# Substitutions in a minibinder against a DUF1415 protein

A phenylalanine, followed directly by two glutamates, marks one loop of this target, a DUF1415 domain-containing protein from sulfur-oxidizing symbionts. The rest of the site mixes acidic helices with patches of nonpolar side chains. Nothing here is measured: every structure and every effect on binding is a prediction.

Target sequence: MTATEKQVVASIERWIREVVVALNLCPFAEPVVSAGRIFYAVSDAVDEEGIYMDLLQALDRFQQQDETSAATGFLILSEGLADYGRYNDFLELVDRLLEESGLKGVVQIAGFHPRYLFEECDESDPSNYTNRSPYPMFHLIREDDLESAVASYPDPASIPERNIKLLREMGLEEVKWRLERCCQV

Starting minibinder, 65 residues: MKQRNRIKRQLETLKEKLKRRGEWTDEVQKKYDEASEEVLKSKHFDIFFYYKLYYQILDAVKKLQ

Predicted starting complex, target first:
């Protein structure tokens, strides 16, 4: 991994600790983070064809590992899809990629982007920050882990409403500042 | 619509999985239909919104009659 790629990964690792875990946005995250069981890949592709190929390669590498070494994974885009509209359009291609790779129902992919905007939400809504990250990226989630996490968590139905309420109570300036700090690695 | 469509596809994948496993009962169908209606009404589609719907459907699986 190059020095630039290490810096990109360090930014995401800081975001996981200081936003995701610290605010408890994903209650399943801390054990995985503490054990170092996260797969990271970085794409410096600037066009969508290159990003698509890098995502296929990342998925192949992720699937060569089991959950004890790589419980979850990320493909982080250091250069491409800086425009959220194009990133959001690309997420539609991701579902086709999963089907063509034989991974439909095996891997789930969640999207994260610095300018993530939930449909019909205002740009200034702090609740967008559940999915705002230092770089555009794809979260690679094992379906079996999803089943296990849901079955073992006492109140999974409350997570999305709890996150929205927390972020709105913190307010835009606080959540924005927390994210901006993660970009200073 | 793109984010909503992705959730719809994730739910269809779950439906296919449960049917393959022989777990698609009338109660599961009912919870799936309720989840589908919630997708139509919602504006905030993150992975935890999907987990919420997933849990409601799986709870009906555990209550097999």
């Amino acid at each position: 991994m190059t020095a630039t790629e290490k810096q990109v990964v360090a930014s995401i690792e800081r975001w996981i600790r200081e936003v995701v875990v610290a605010l408890n946005l994903c209650p399943f995250a801390e054990p995985v983070v503490s054990a170092g069981r996260i797969f990271y890949a970085v794409s410096d592709a600037v066009d969508e064809e290159g990003i698509y190929m890098d995502l296929l390669q990342a998925l192949d590498r992720f699937q060569q590992q089991d959950e004890t070494s790589a419980a979850t994974g990320f493909l982080i885009l250091s250069e491409g899809l800086a425009d959220y509209g194009r990133y959001n359009d690309f997420l539609e291609l991701v579902d086709r990629l999963l089907e063509e790779s034989g991974l439909k129902g095996v891997v789930q992919i969640a999207g994260f982007h610095p300018r993530y905007l939930f449909e019909e939400c205002d740009e200034s809504d702090p609740s967008n920050y559940t999915n705002r990250s230092p770089y555009p990226m794809f979260h690679l989630i094992r379906e079996d882990d999803l089943e296990s996490a849901v079955a073992s968590y006492p109140d999974p139905a409350s997570i999305p409403e709890r996150n929205i309420k927390l972020l709105r109570e913190m307010g835009l300036e606080e959540v924005k500042w927390r994210l901006e700090r993660c970009c200073q690695v | 619509m793109k984010q909503r469509n992705r959730i719809k596809r994730q739910l269809e994948t779950l439906k296919e999985k449960l049917k393959r496993r022989g777990e698609w009962t009338d109660e599961v169908q009912k919870k799936y239909d309720e989840a589908s209606e919630e997708v139509l009404k919602s504006k905030h589609f993150d992975i935890f919104f999907y987990y919420k719907l997933y849990y409601q459907i799986l709870d009906a699986v555990k209550k097999l009659q």

At the outset, the binder's N-terminus hydrogen-bonds to the target loop carrying Phe118, and its first helix offers basic side chains to the target's Asp89, Asp95 and Glu147. Its third helix lays aromatic rings against the target's Phe28, Leu146, Val150 and Pro160. Each trial modifies the current lead and is compared with it.

## Trial 1: K17R, F48V and Y51E

The predicted outcome for K17R, F48V and Y51E, against the starting design, is a gain. In the binder's first helix, Lys17 pairs only with the target's Glu147, whereas arginine also bridges to Glu143 and Asp144. A broad guanidinium group plausibly suits such a cluster of acids.

In the third helix, Phe48 lies against the target's Leu25, Cys26, Ile159 and Pro160, while the smaller valine meets Ile164. Glu51 trades the tyrosine's contacts with target Phe28, Leu146 and Val150 for Pro160. The whole binder shifts, and no single substitution can take the credit. All three are carried forward.

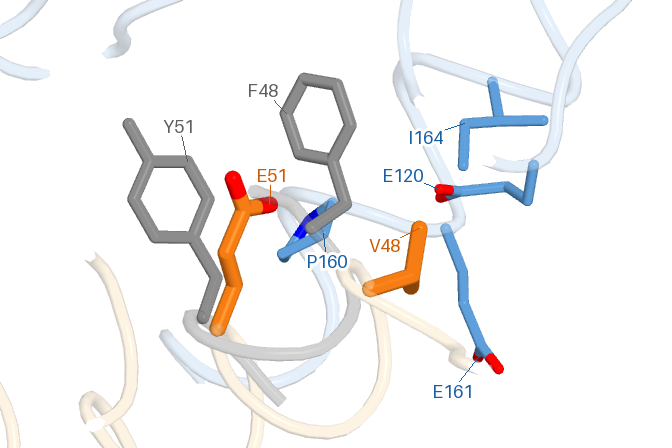
F48V and Y51E near target Glu120, Pro160, Glu161 and Ile164, with the old binder laid onto the new pose, old side chains gray, new ones orange and target residues blue. The close-ups each come from a single predicted structure, whose polar contacts are dashed; the discussion ignores those that don't recur across predictions.

## Trial 2: L14F, I47M and Y54Q

Predicted binding after L14F, I47M and Y54Q is greatly improved. Leu14, in the binder's first helix, has no consistent partner, but phenylalanine reaches the target's Glu147. At the start of the third helix, Ile47 rests on target Phe118 and Glu120. Methionine instead settles among Val20, Leu25, Cys26, Phe112 and Thr130, with its backbone hydrogen-bonded to Asn131. Gln54 gives up the tyrosine's hydrogen bonds to target Gln108 and Glu143 and lies against Glu147.

A flexible, greasy chain finding a nonpolar patch is an attractive explanation, but the pose moves again and the effects cannot be separated. This becomes the current lead.

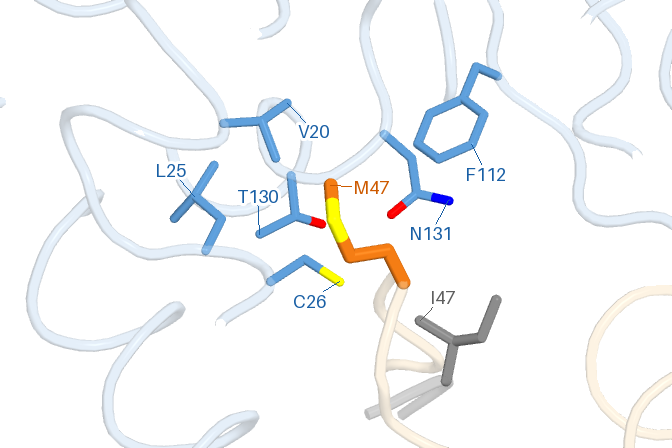
I47M among target Val20, Leu25, Cys26, Phe112, Thr130 and Asn131, with the old binder laid onto the new pose.

## Trial 3: R21P, F49L and Y55D

If you make R21P, F49L and Y55D, predicted binding goes down sharply. The variant cannot be placed reliably, so only the old contacts inform us. The binder's Arg21 forms a salt bridge with target Glu147, Phe49 grazes Pro160, and Tyr55 covers Val150, Asp155 and Pro156. Proline removes a charge and may disturb the first helix, while aspartate puts an acid where a ring meets largely nonpolar surface. Either could be costly. None is kept.

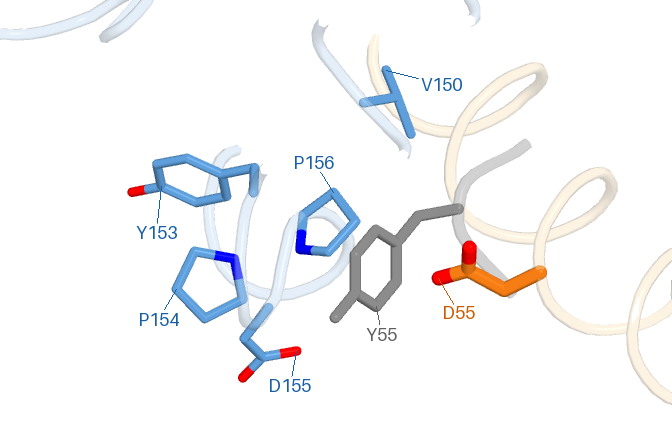
Y55D beside target Val150, Tyr153, Pro154, Asp155 and Pro156.

## Trial 4: D46N

With D46N in place, predicted binding rises. In the loop before the binder's third helix, Asp46 touches target Thr130 and Pro160 and hydrogen-bonds to Asn163. Asparagine instead rests against Phe118 and hydrogen-bonds to Thr130 and Asn131. The amide is about the same size, but it is neutral and can donate as well as accept, which probably suits this polar spot on an acidic target.

Nearby, the binder's Met47 picks up target Gln108 and Ala110, and His44 picks up Cys121. D46N joins the current lead.

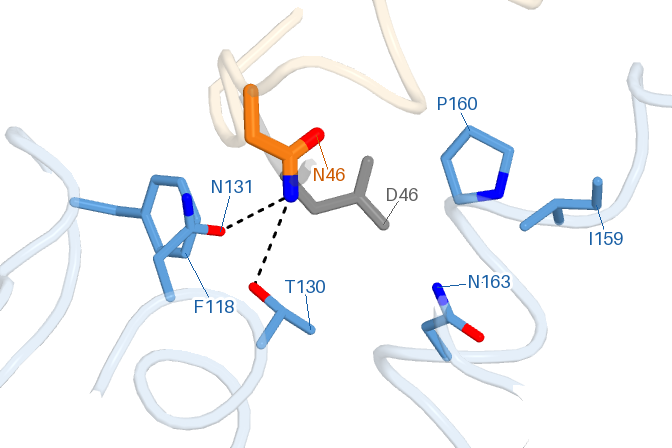
D46N with target Phe118, Thr130, Asn131, Ile159, Pro160 and Asn163.

## Trial 5: N46F

On the matter of N46F, predicted binding suffers badly. No trustworthy pose emerges. A phenyl ring cannot reproduce the asparagine's hydrogen bonds to the target's Thr130 and Asn131, and it may be too bulky for the space beside Phe118. Asn46 stays.

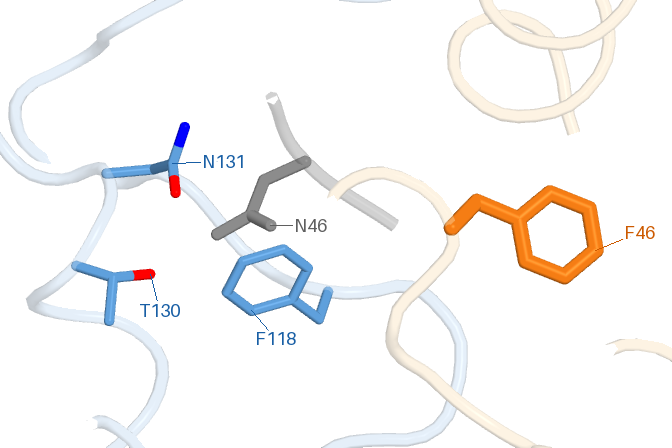
N46F laid onto the earlier design's pose, near target Phe118, Thr130 and Asn131.

## Trial 6: R4K

The computed outcome for R4K, relative to the current lead, is a large loss. Arg4, early in the binder's first helix, only brushes target Glu120, and lysine likewise brushes Glu119 and Glu120. Elsewhere, the binder loses the hydrogen bond from Gln10 to target Gln108, along with Arg17's contact with Gly105 and His44's with Cys121. The local contacts do not explain why so mild a change spreads so far. It is dropped.

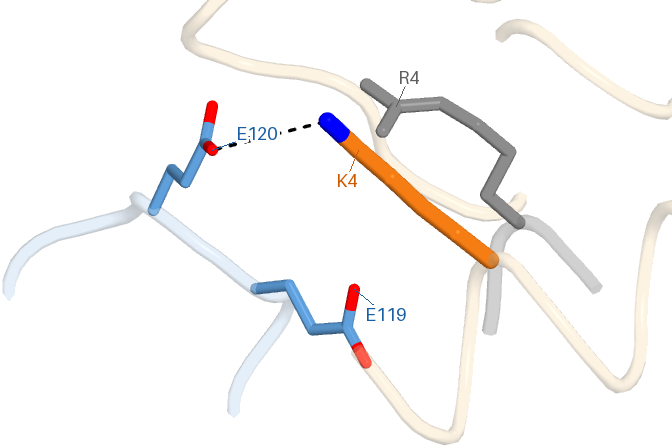
R4K next to target Glu119 and Glu120.

## Trial 7: E16L, N46Q and Y55D

Predicted binding after E16L, N46Q and Y55D is much reduced, and the complex has no dependable pose. The binder's Glu16 has only a glancing contact with target Lys104. Glutamine at 46 keeps the amide but adds a methylene, which may spoil its fit to target Thr130 and Asn131. Aspartate at 55 again takes the ring away from target Val150 and Pro156. Y55D is shared with trial 3, making it a suspect, though it is not isolated. The current lead stands.

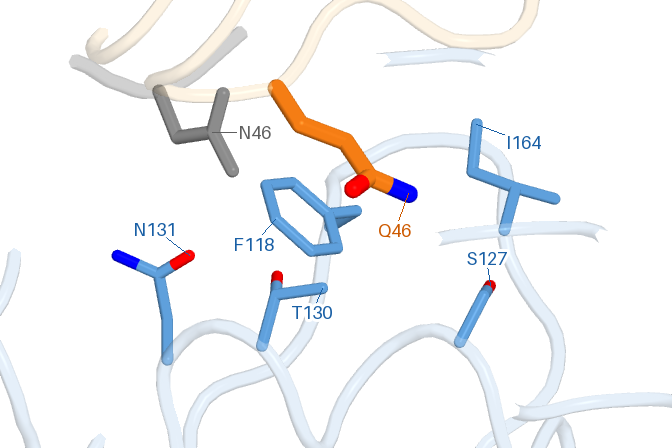
N46Q laid onto the earlier design's pose, near target Phe118, Ser127, Thr130, Asn131 and Ile164.

## Trial 8: V48A

If you make V48A, predicted binding stays about where it is. The binder's Val48 now sits against target Ile159 and Pro160, which alanine scarcely reaches. Further along the helix, Tyr55 loses its hydrogen bond to the backbone of target Pro154, and Leu58 leaves Val150. These contacts seem to contribute little, but with nothing gained, valine is retained.

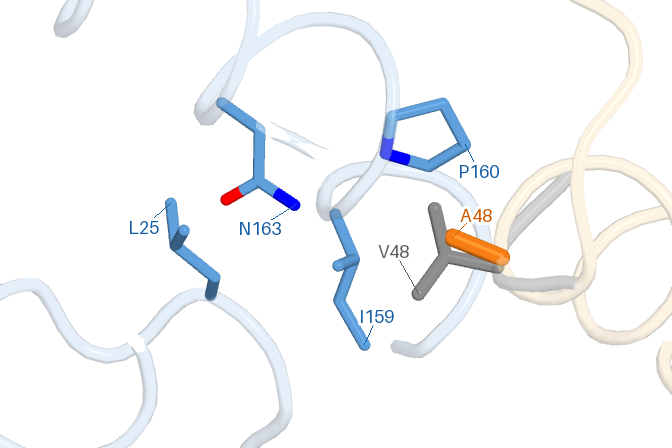
V48A with target Leu25, Ile159, Pro160 and Asn163.

## Trial 9: R4K, Q10K and F45Q

With R4K, Q10K and F45Q in place, predicted binding falls steeply. The binder's Lys4 remains marginal. Lys10 exchanges the glutamine's hydrogen bond and packing with target Gln108 for a bond to the Ile109 backbone. In the binder's loop, Phe45 only skims target Tyr116 and Phe118, whereas glutamine contacts Phe118 and Cys121 and hydrogen-bonds to Ser127.

The pose shifts, and the binder's Arg6 abandons target Asp95 and Ile109 for Asn88 and Glu92. The new contacts apparently fail to make up for the first helix's lost ones. The set is discarded.

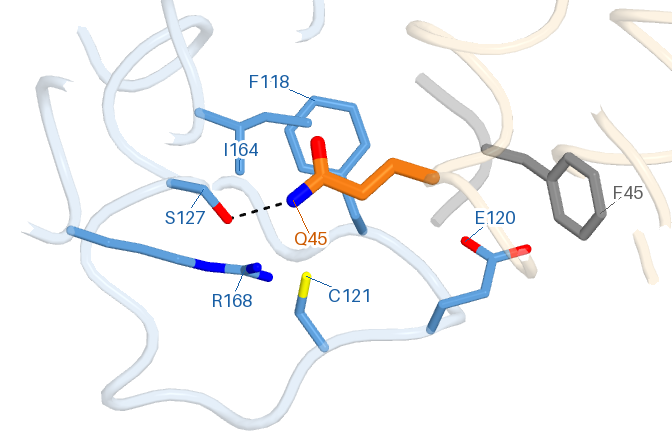
F45Q near target Phe118, Glu120, Cys121, Ser127, Ile164 and Arg168, with the old binder laid onto the new pose.

## Trial 10: Q54I

As for Q54I, predicted binding suffers heavily. The binder's Gln54 lies against target Val150, and isoleucine adds Leu146. Yet the first helix loses contacts: Gln10's hydrogen bond to target Gln108, Phe14's packing with Glu147 and Arg17's with Gly105. A side chain branched close to the backbone may alter how the two helices sit together on the target. Gln54 remains.

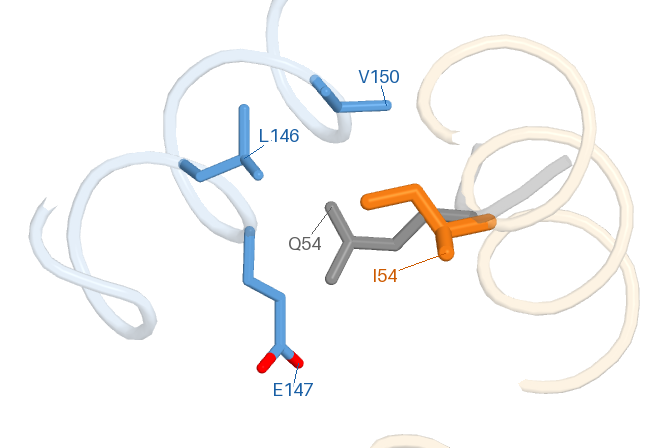
Q54I beside target Leu146, Glu147 and Val150.

## Trial 11: H44M

The modelled outcome for H44M is a large loss. From the binder's loop, His44 nestles against target Phe118, Cys121 and Ile164 and hydrogen-bonds to Ser127. Methionine keeps only a faint touch on Ile164. The binder shifts, and its Gln10 and Phe14 come away from target Gln108 and Glu147. The imidazole probably helps fix the pose by offering both a flat face and a polar edge. Histidine is kept.

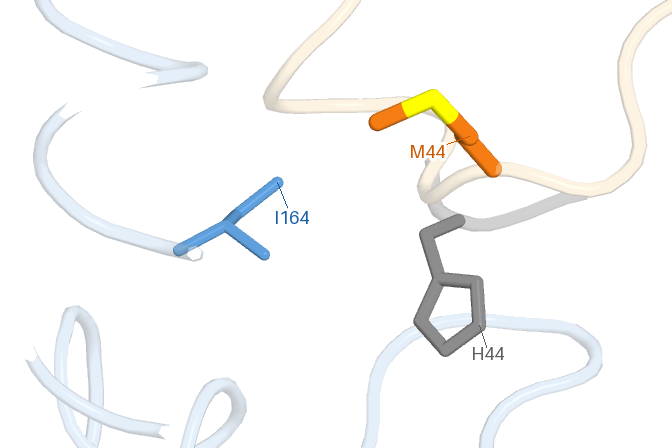
H44M near target Ile164, with the old binder laid onto the new pose.

## Trial 12: R4K, F45Q and V48A

Predicted binding after R4K, F45Q and V48A is essentially unchanged. This time the binder's Lys4 forms a salt bridge with target Glu120. Gln45 skims Tyr116 and Phe118 much as phenylalanine does, and Ala48 again eases off Ile159 and Pro160.

The cost of R4K therefore depends on its company. The comparison also casts suspicion on Q10K in trial 9, without settling the question. The current lead is unaltered.

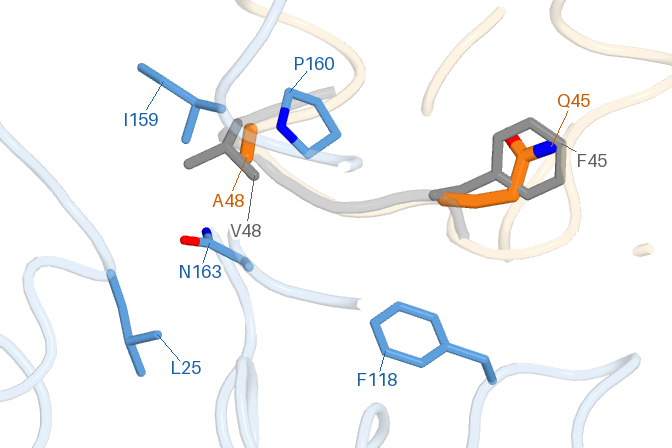
V48A and F45Q with target Leu25, Phe118, Ile159, Pro160 and Asn163.

## Trial 13: Q3N, K52Q and Q54R

If you make Q3N, K52Q and Q54R, predicted binding drops a long way, leaving no credible pose. The binder's Gln3 hydrogen-bonds to target Tyr84 and to the backbones of Leu117 and Glu119, while lying against Phe118. Asparagine may be too short to span that network. However, the variant also replaces Lys52, which rests on target Ala157 and Pro160, and puts a long, charged chain at 54 beside target Val150. The blame cannot be assigned, and none is adopted.

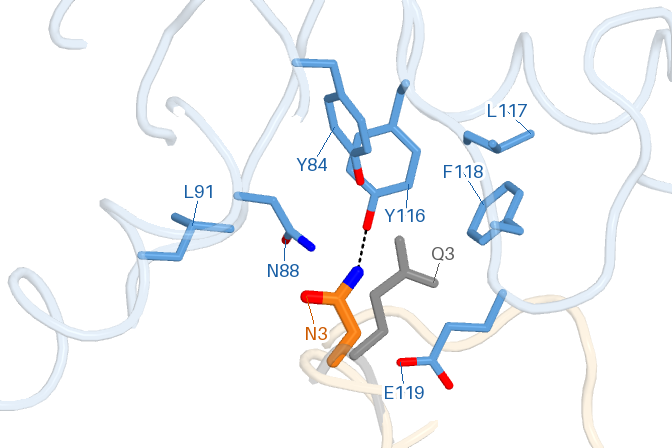
Q3N among target Tyr84, Asn88, Leu91, Tyr116, Leu117, Phe118 and Glu119.

## Trial 14: Q10L, N46G and E51V

With Q10L, N46G and E51V in place, predicted binding falls substantially. The binder's Leu10 still touches target Gln108 but cannot hydrogen-bond to it. Gly46 forfeits the bonds to target Thr130 and Asn131 and hardly meets Phe118. Glu51 by now lies along target Phe28, Leu146 and Val150, and the shorter valine misses Leu146. The lost hydrogen bonds are a likely cause, though the three changes are confounded. All are rejected.

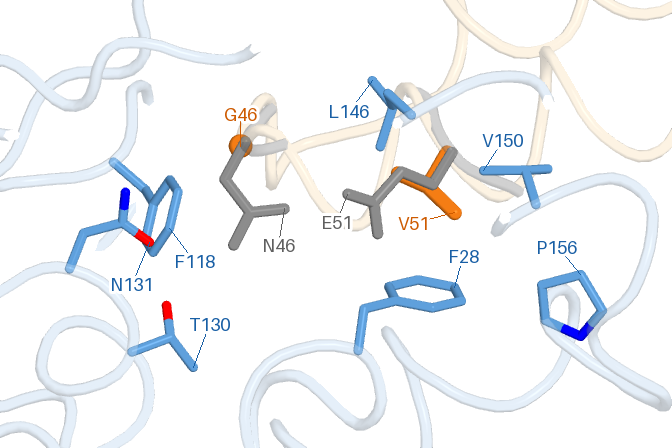
E51V and N46G with target Phe28, Phe118, Thr130, Asn131, Leu146, Val150 and Pro156.

## Trial 15: K43R

In the case of K43R, predicted binding is largely unaffected. Lys43, in the binder's loop, leans on target Glu120. Arginine does the same and adds a hydrogen bond to its backbone, while the binder's Tyr50 and Tyr55 lose contacts with target Gln108 and Pro154. Either long, basic side chain appears to serve, and lysine stays.

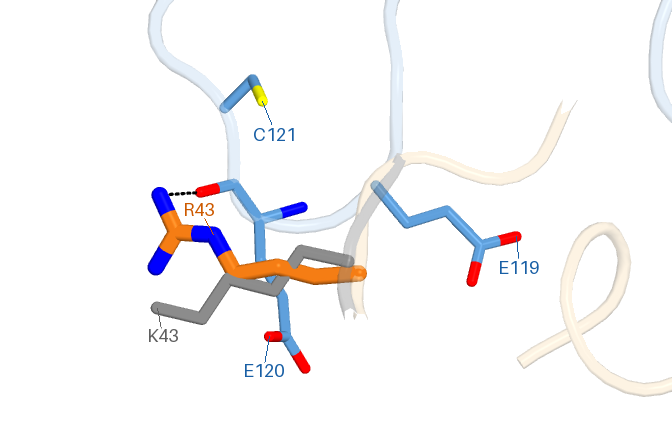
K43R beside target Glu119, Glu120 and Cys121.

## Trial 16: R21E, F45S and Y50A

The predicted outcome for R21E, F45S and Y50A is a large loss, with no well-defined pose. Glutamate at binder position 21 replaces a salt bridge to target Glu147 with likely repulsion. Alanine at 50 removes a ring that lies against target Gln108 and Leu146. Phe45 hardly engages the target, so the other two are the more natural suspects. The variant is set aside.

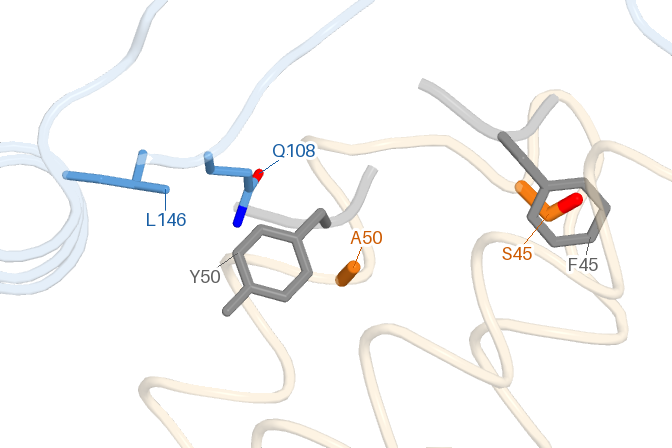
Y50A and F45S with target Gln108 and Leu146.

## Trial 17: R17Q

Predicted binding after R17Q is reduced. The binder's Arg17 contacts target Gly105 and Glu143 and forms salt bridges with Asp144 and Glu147. Glutamine manages only a hydrogen bond to the Gly105 backbone. This single change supports the inference that the acidic cluster rewards a positive charge. Arginine is retained.

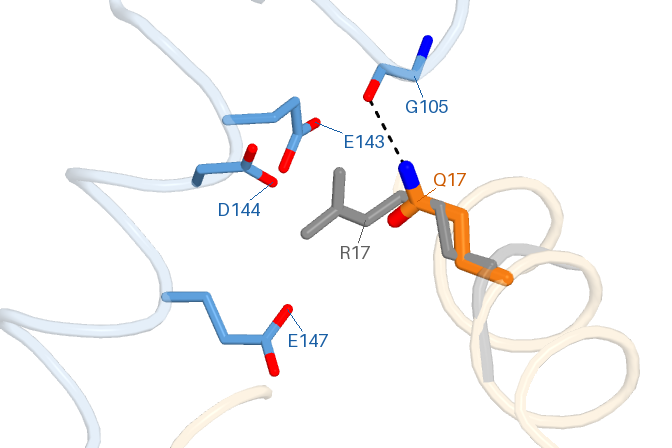
R17Q with target Gly105, Glu143, Asp144 and Glu147.

## What this target wants from a binder

The best design overall is the one from trial 4, carrying L14F, K17R, D46N, I47M, F48V, Y51E and Y54Q. Its modelled interface is confident, and it is predicted to bind far better than the starting design.

Final sequence: MKQRNRIKRQLETFKERLKRRGEWTDEVQKKYDEASEEVLKSKHFNMVFYEKLQYQILDAVKKLQ

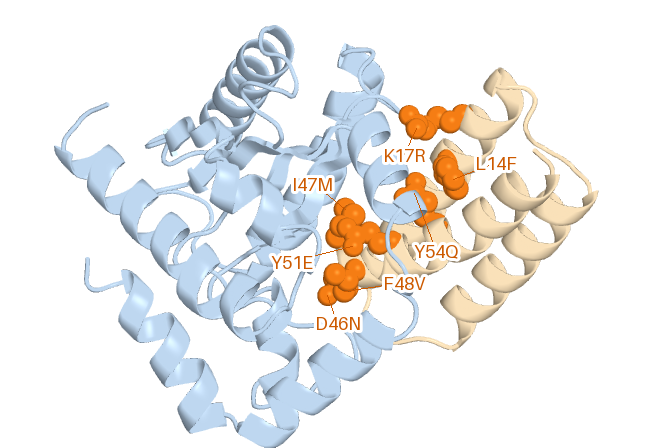
The final complex, with the target pale blue, the binder pale orange and side chains that differ from the start shown as orange spheres.

Along the binder's first helix, the predictions favor basic residues facing the target's acids, most directly Arg17 against Asp144 and Glu147. Arg21 also pairs with target Glu147, and Lys2, Arg6 and Arg9 meet the target helix bearing Asp89, Glu92 and Asp95. The binder's Gln3 and Gln10 supply hydrogen bonds to the target's Phe118 loop and Gln108, though neither is tested alone.

In the binder's loop, single substitutions favor a polar ring at 44 and a short, neutral amide at 46, both gathered around target Phe118. In the third helix, the favored design places Met47 by target Ala110 and Ile141, Tyr50 by Leu146, and Tyr55 by Val150 and Pro156, although their individual worth is unresolved. Position 43 accepts lysine or arginine, and 48 accepts valine or alanine.

The predictions argue against methionine at 44, phenylalanine at 46, isoleucine at 54, loss of charge at 17, and lysine at 4 on its own. More tentatively, they discourage an acid at 21 or 55. An extra local contact is worth little in these models when the rest of the binder loses its footing.